# Side-chain recognition at the surface of a LysR family regulator

The target is a LysR family transcriptional regulator from Neisseria gonorrhoeae, possibly a single domain of it.

Target sequence: MSGEILSRIQHKTLHGGFILGNAAQGGIRSVFLQNLTYALICPQSQYSRLTRSLPQSLQECVWIEMSGVSGSRKHLHQFWRSNRLSPKKQILCDYPQTLIDLVAGGIGVAMVQGNKAEAAAKEGAGVAIIESCRHSMPLNFIYAEEYEDNPHVSLLLECVEKVWGVQAVQPPVVSDN

Starting 68-residue minibinder: MEFIIDPDGLLFFNFKELRKRDSKEARARIEAFIRKLKRMAEEDDDEGEIYEAFIAALKALLERFGAS

In silico complex, binder last:
């Protein structure tokens, strides 16, 4: 999530939106929707070598990424930052199947959505999942608290709750009764 | 009414300029943004399911918008 977007919500030039990660702060309501899980896939032939020296073994890998707007980019860059990685070899793909085929062909590694990783790593496909590198980030719907009673924000919240099958949790009330 | 998608593919909104008398314009903006999300879902197969959920929420909003 960009710092500009959060600043615009705090300064009330945006009313709300969807974010990956925790945004619980004063003045902002947050409704958990689902976890988004991403996994690192690698060529099966390289699995033992890569997993023996994690995370440093990943530094010299070719990283295969989607070229457009992508939620996997946020997970990938968070993963690099958390592991102090600065990869220098990257290939951009326009199609997810091309990305998976390049991993199966031994060209590089990639971060993909969890169920796509499971499908890609089926037996005999030449792709393995590095389970210790699996990431999960919460998707939240957020809005500025002062707009909680705005009829359009309220209506959108109802629609979001319905689509995701969730219900907004009321703030806890401390009671001495 | 404004909708923004940030570089991480996340949807943001601003209802500040929305007024009841402007419901035709608001509906048109929601419809245009749904079309944009559909194009993005075609381009980002990894997150296409999430974009379809955004679209479903906006369609539900559109159906109830202006209903009293």
């Amino acid at each position: 999530m960009s710092g500009e977007i959060l600043s615009r919500i705090q300064h009330k030039t945006l009313h709300g939106g969807f974010i990956l990660g925790n945004a619980a702060q004063g003045g902002i309501r947050s409704v958990f929707l689902q976890n988004l899980t991403y996994a690192l896939i690698c060529p099966q032939s390289q699995y033992s070598r890569l997993t023996r020296s994690l995370p440093q073994s990943l530094q010299e890998c070719v990283w295969i990424e989607m070229s457009g707007v992508s939620g996997s980019r946020k997970h990938l860059h968070q993963f690099w930052r958390s592991n102090r990685l600065s990869p220098k070899k990257q290939i951009l793909c326009d199609y997810p199947q091309t990305l998976i085929d390049l991993v199966a062909g031994g060209i590089g590694v990639a971060m993909v959505q969890g169920n796509k990783a499971e499908a890609a790593a089926k037996e005999g496909a030449g792709v393995a999942i590095i389970e210790s590198c699996r990431h999960s980030m919460p998707l939240n719907f957020i809005y500025a608290e002062e707009y909680e009673d705005n009829p359009h924000v309220s209506l959108l919240l109802e629609c979001v709750e319905k689509v995701w099958g969730v219900q907004a949790v009321q703030p806890p009330v401390v009671s001495d009764n | 009414m404004e909708f923004i998608i940030d570089p991480d593919g996340l949807l943001f909104f601003n209802f500040k300029e929305l007024r009841k008398r402007d419901s035709k314009e608001a509906r048109a903006r929601i419809e245009a943004f749904i079309r944009k999300l559909k194009r993005m879902a075609e381009e980002d197969d990894d997150e296409g399911e999430i974009y379809e959920a955004f679209i479903a929420a906006l369609k539900a909003l559109l159906e109830r918008f202006g209903a009293s």

The site includes a target strand running from His15 to Leu20, a helical surface from His152 to Trp164, and a loop leading into Arg73 and Lys74. The binder lays its second strand along the first of these and its second helix against the second. All structures and binding outcomes here come from computation, not measurement. Each variant is compared with the working design, the best one so far.

## 1. Position 45

Serine in place of the binder's Asp45 leaves predicted binding essentially unchanged. Both loop residues rest against the target's Pro96, a contact that appears not to need a charge. Asp45 stays.

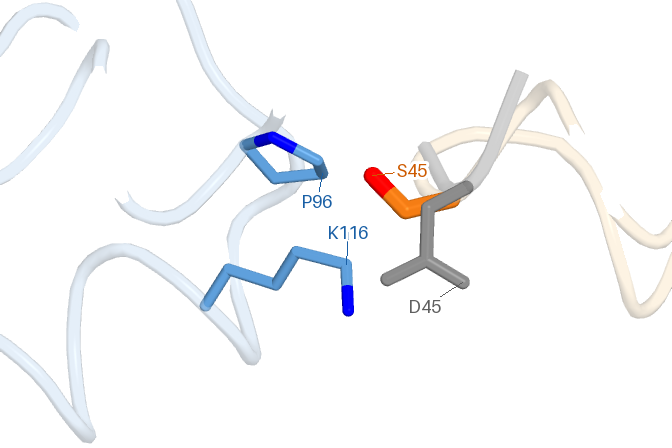
Serine in place of Asp45 near the target's Pro96 and Lys116, with the old side chain gray, the new one orange and target residues blue. Throughout, dashed lines are the polar contacts of just the one model drawn; the text goes by what most predictions agree on, which may be fewer bonds.

## 2. Positions 53 and 60

Lysine in place of Ala53, with glutamate in place of Ala60, is predicted to strengthen binding. On the binder's second helix, the alanines touch the target's Trp164 and Cys159, respectively. The longer side chains keep those contacts and reach further: Lys53 meets the target's Val163 and hydrogen-bonds to Gln34, while Glu60 forms a salt bridge with Lys162. Either could account for the gain, and both enter the working design.

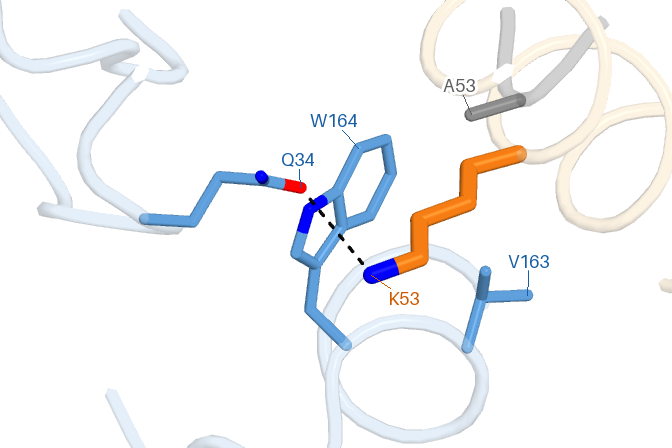
Lysine in place of Ala53, with the target's Gln34, Val163 and Trp164.

## 3. Positions 13 and 49

Glutamate in place of Phe13, with arginine in place of Glu49, gives a poorer predicted binder. Phe13 makes backbone hydrogen bonds to the target's His15 and Gly16 and lays its ring against Phe141 and Leu156. Glutamate keeps only a contact with His15, the binder shifts, and its Leu11 also loses strand pairing. Neither residue at position 49 makes a steady contact, so the lost ring is the likelier cause. Both substitutions are dropped.

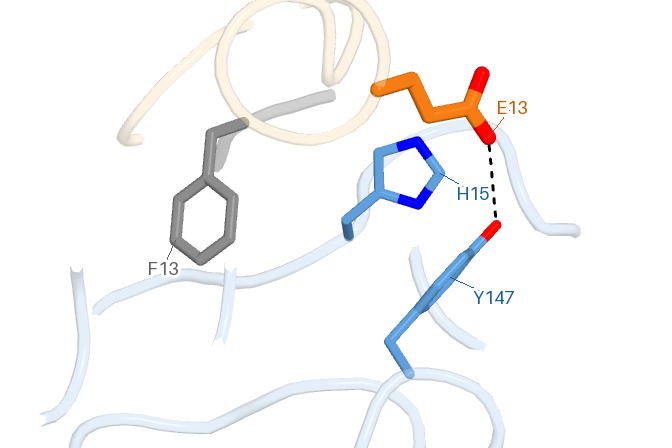
Glutamate in place of Phe13 near the target's His15 and Tyr147, with the old binder laid onto the new pose.

## 4. Position 10

Glutamate in place of Leu10 is predicted to stabilize the complex. The leucine, on the binder's second strand, lies against the target's Phe18, Ile19 and Leu20. Glutamate keeps the latter two contacts, hydrogen-bonds to the Leu20 backbone and pairs with Lys74. Nearby, the binder's Pro7 and Asp8 engage the target's Arg73. An acid seems well suited to this basic edge of the site, and Glu10 is carried forward.

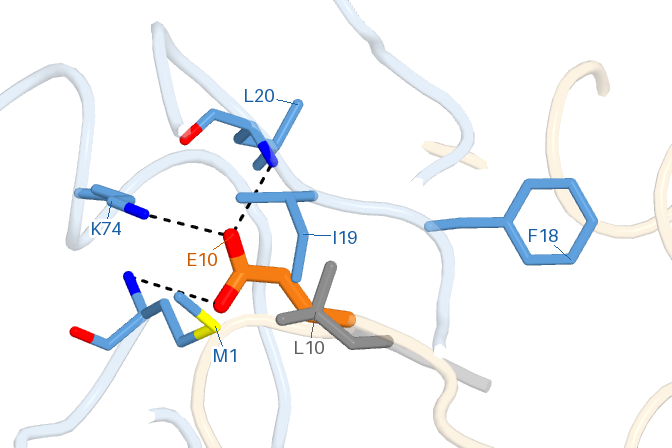
Glutamate in place of Leu10, with the target's Met1, Phe18, Ile19, Leu20 and Lys74.

## 5. Positions 2 and 53

Glutamine in place of Glu2, with valine in place of Lys53, is predicted to weaken binding sharply. Neutral glutamine gives up the salt bridge that the binder's first strand makes with the target's Arg8. Valine still touches the target's Trp164 but loses Gln34 and Val163. The two losses cannot be weighed separately, and neither substitution is kept.

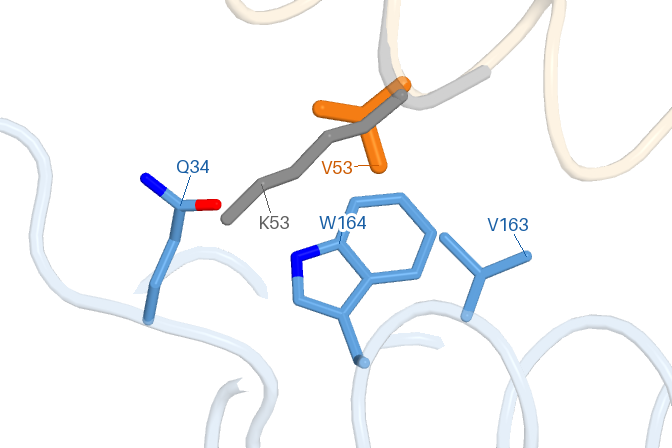
Valine in place of Lys53, with the target's Gln34, Val163 and Trp164.

## 6. Position 61

Methionine in place of Leu61 makes little difference to predicted binding. Both helix residues cover the target's Leu155 and Leu156, with methionine trading Cys159 for His152. One hydrophobic side chain apparently serves as well as the other, and Leu61 remains.

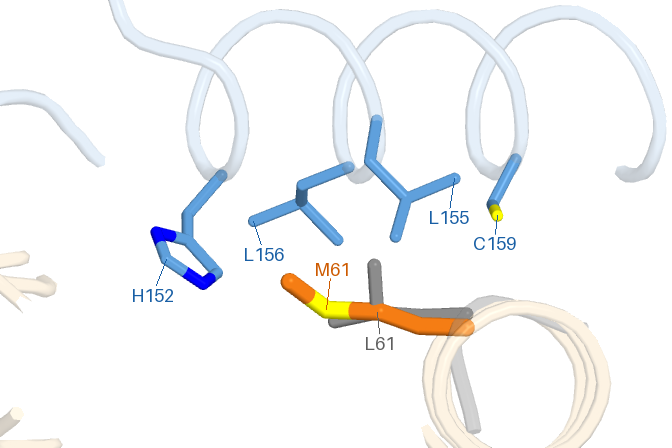
Methionine in place of Leu61, with the target's His152, Leu155, Leu156 and Cys159.

## 7. Position 49

With alanine in place of Glu49, predicted binding holds steady. A hydrogen bond from the binder's second helix to the target's Asn115 disappears. That bond comes and goes even when Glu49 is present, so it probably contributes little. The working design is unchanged.

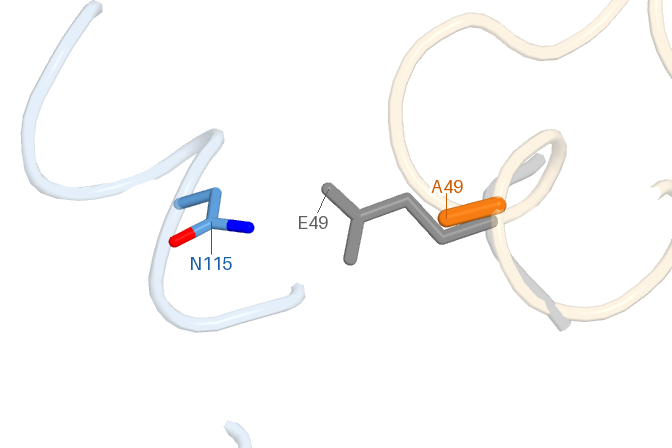
Alanine in place of Glu49 near the target's Asn115.

## 8. Positions 2 and 12

Proline in place of Glu2, with glutamine in place of Phe12, is predicted to impair binding severely. The salt bridge to the target's Arg8 is lost. Phe12, on the binder's second strand, spans the target's Ile5, Leu14, Gly17 and Ile19, whereas polar glutamine retains only Leu14. The binder moves and its loop releases the target's Arg73. Either substitution could be responsible, and both are discarded.

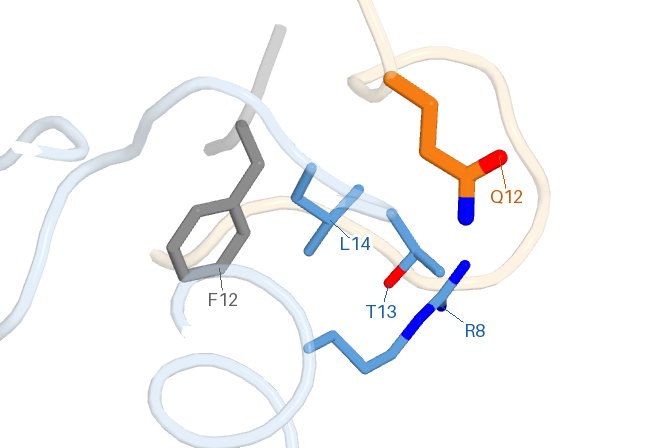
Glutamine in place of Phe12 near the target's Arg8, Thr13 and Leu14, with the old binder laid onto the new pose.

## 9. Positions 17 and 54

Glycine in place of Glu17, with tyrosine in place of Phe54, is predicted to boost binding. Loop position 17 has no steady target contact before or after, and either ring at helix position 54 sits against the target's Phe18 and Trp164. The contacts do not explain the gain. Both substitutions join the working design.

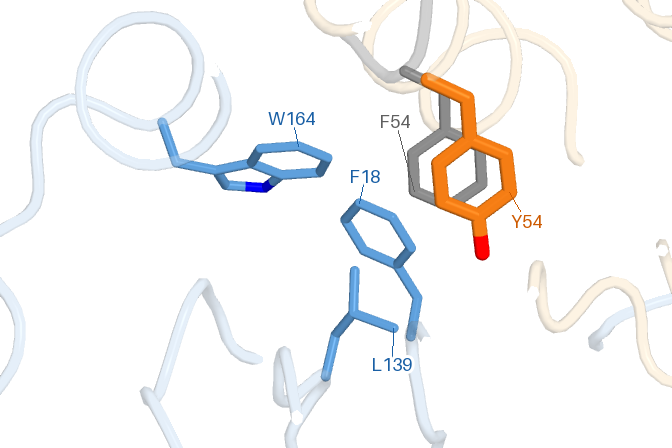
Tyrosine in place of Phe54, with the target's Phe18, Leu139 and Trp164.

## 10. Positions 12 and 15

Glycine in place of Phe12, with tryptophan in place of Phe15, yields a comparable predicted binder. Tryptophan preserves the loop's backbone hydrogen bond to the target's His15 and its contacts with His152, Val153 and Leu156. Glycine only grazes the surface that Phe12 covers, but the binder's Ile4 and Asp6 now touch the target's Ile5, perhaps compensating. The ring at position 12 is thus dispensable in this pairing. Neither substitution is adopted.

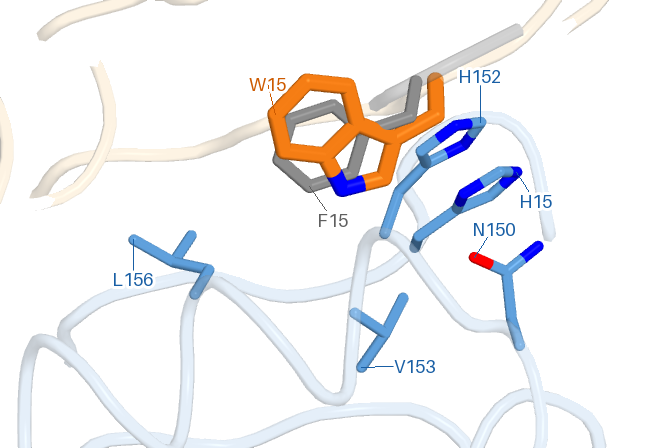
Tryptophan in place of Phe15, with the target's His15, Asn150, His152, Val153 and Leu156.

## 11. Position 11

Histidine in place of Leu11 is predicted to destabilize the complex greatly. Backbone pairing with the target's Phe18 survives, but side-chain packing against it does not, and the binder's Pro7 and Asp8 let go of the target's Arg73. The more polar histidine is probably a poor partner for this hydrophobic spot. Leu11 stays.

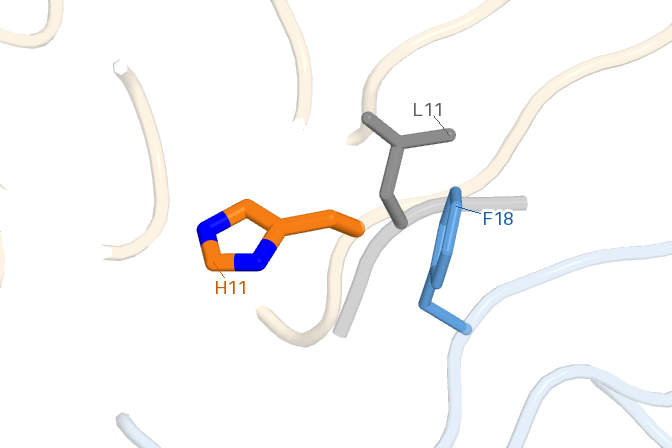
Histidine in place of Leu11 beside the target's Phe18.

## 12. Positions 12 and 57

Histidine in place of both Phe12 and Ala57 makes a far poorer predicted binder. His12 touches the same target residues as phenylalanine. Ala57, on the second helix, just brushes the target's Cys159, Val160 and Val163, while His57 finds no steady contact, and the binder shifts. Crowding at position 57 or polarity at position 12 could be the cause. Both are set aside.

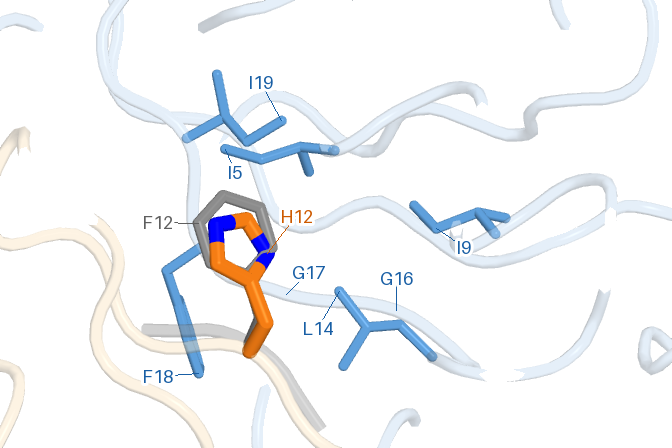
Histidine in place of Phe12, with target residues including Ile5, Leu14, Gly17 and Ile19.

## 13. Positions 16 and 53

Glutamine in place of Lys16, with serine in place of Lys53, has little effect on predicted binding. Loop position 16 hardly meets the target in either form. Serine keeps the target's Trp164 but loses Gln34 and Val163, suggesting that those two contacts are optional. Both lysines remain.

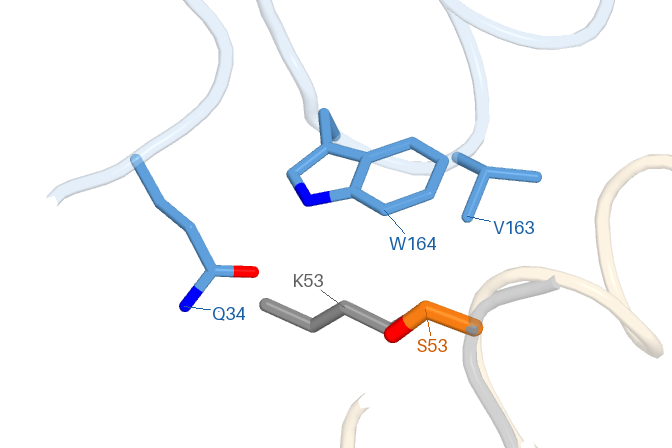
Serine in place of Lys53, with the target's Gln34, Val163 and Trp164.

## 14. Positions 47 and 53

Predicted binding is about the same with valine in place of Glu47 and leucine in place of Lys53. Valine exchanges the binder loop's hydrogen bonds to the target's Tyr38, Gly71 and Ser72 for a contact with Ser70. The neighboring Asp46 gains bonds to the target's Ser70 and Gly71, which may offset the loss. Leucine, like serine, keeps only the target's Trp164. The working design stands.

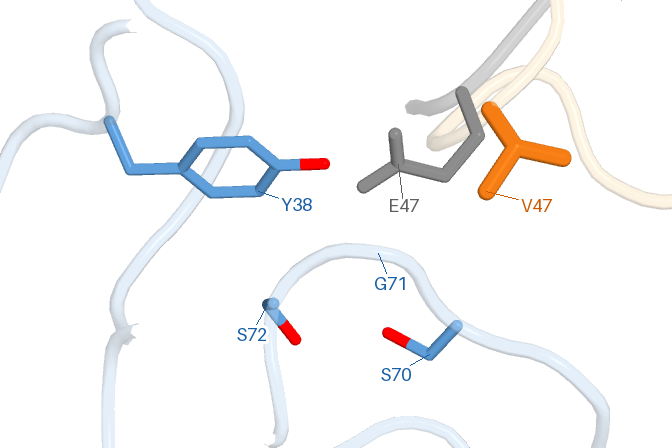
Valine in place of Glu47, with the target's Tyr38, Ser70, Gly71 and Ser72.

## 15. Position 54

Aspartate in place of Tyr54 is predicted to diminish binding drastically, and the binder can no longer be placed reliably. A short, charged side chain is presumably a poor substitute for a ring lying against the target's Phe18 and Trp164. Tyr54 is retained.

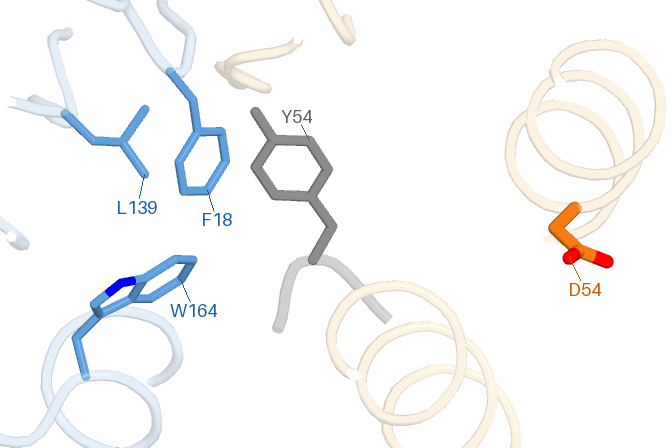
Aspartate in place of Tyr54 near the target's Phe18, Leu139 and Trp164, with the variant laid onto the earlier pose.

## 16. Position 15

Tyrosine in place of Phe15 is predicted to weaken binding. It keeps the target's His15 and His152 and gains a hydrogen bond to Asn150, but leaves Val153 and Leu156. Since tryptophan keeps those hydrophobic contacts, the hydroxyl seems a likelier problem than size. Phe15 stays.

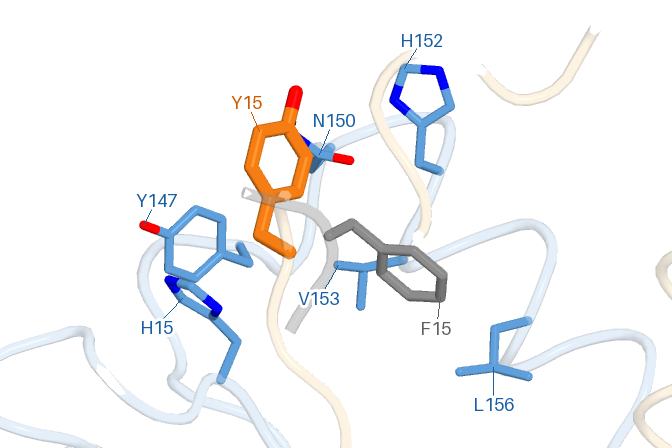
Tyrosine in place of Phe15, with target residues including Asn150, His152, Val153 and Leu156.

## The resulting design

The best design is variant 9, a far better predicted binder than the start, with a confidently modelled interface. It carries Glu10, Gly17, Lys53, Tyr54 and Glu60.

Final sequence: MEFIIDPDGELFFNFKGLRKRDSKEARARIEAFIRKLKRMAEEDDDEGEIYEKYIAALKELLERFGAS

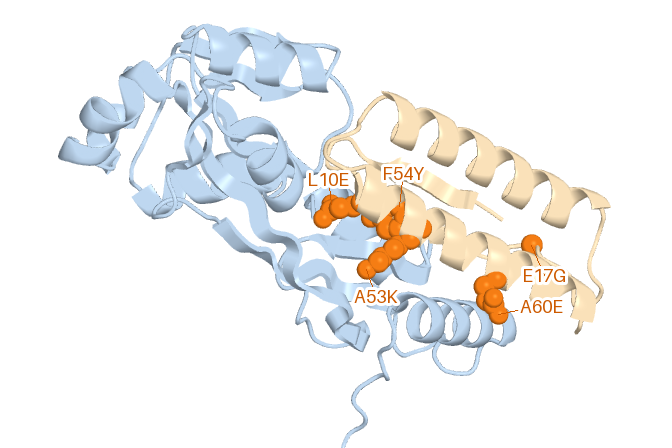
The whole final complex, with the target pale blue, the binder pale orange and side chains that differ from the start as orange spheres.

## What the target wants

The predictions favor a binder strand paired with the target's His15 to Phe18 and backed by hydrophobic side chains: leucine at position 11, phenylalanine at 13, and phenylalanine or perhaps tryptophan at 15. On the binder's helix, they favor an aromatic ring at 54 against the target's Phe18 and Trp164, and leucine or methionine at 61.

Around this core, they favor acids facing the target's basic residues. The clearest case is Glu10 opposite Lys74; Glu60 opposite Lys162 and Glu2 opposite Arg8 are tested only alongside other substitutions. Binder positions 45, 47 and 49 appear tolerant, and 53 accepts serine or leucine in the pairings tried.

The predictions argue against histidine at 11, tyrosine at 15 and aspartate at 54. Less certainly, they disfavor an acid at 13, polar side chains at 12 and bulk at 57.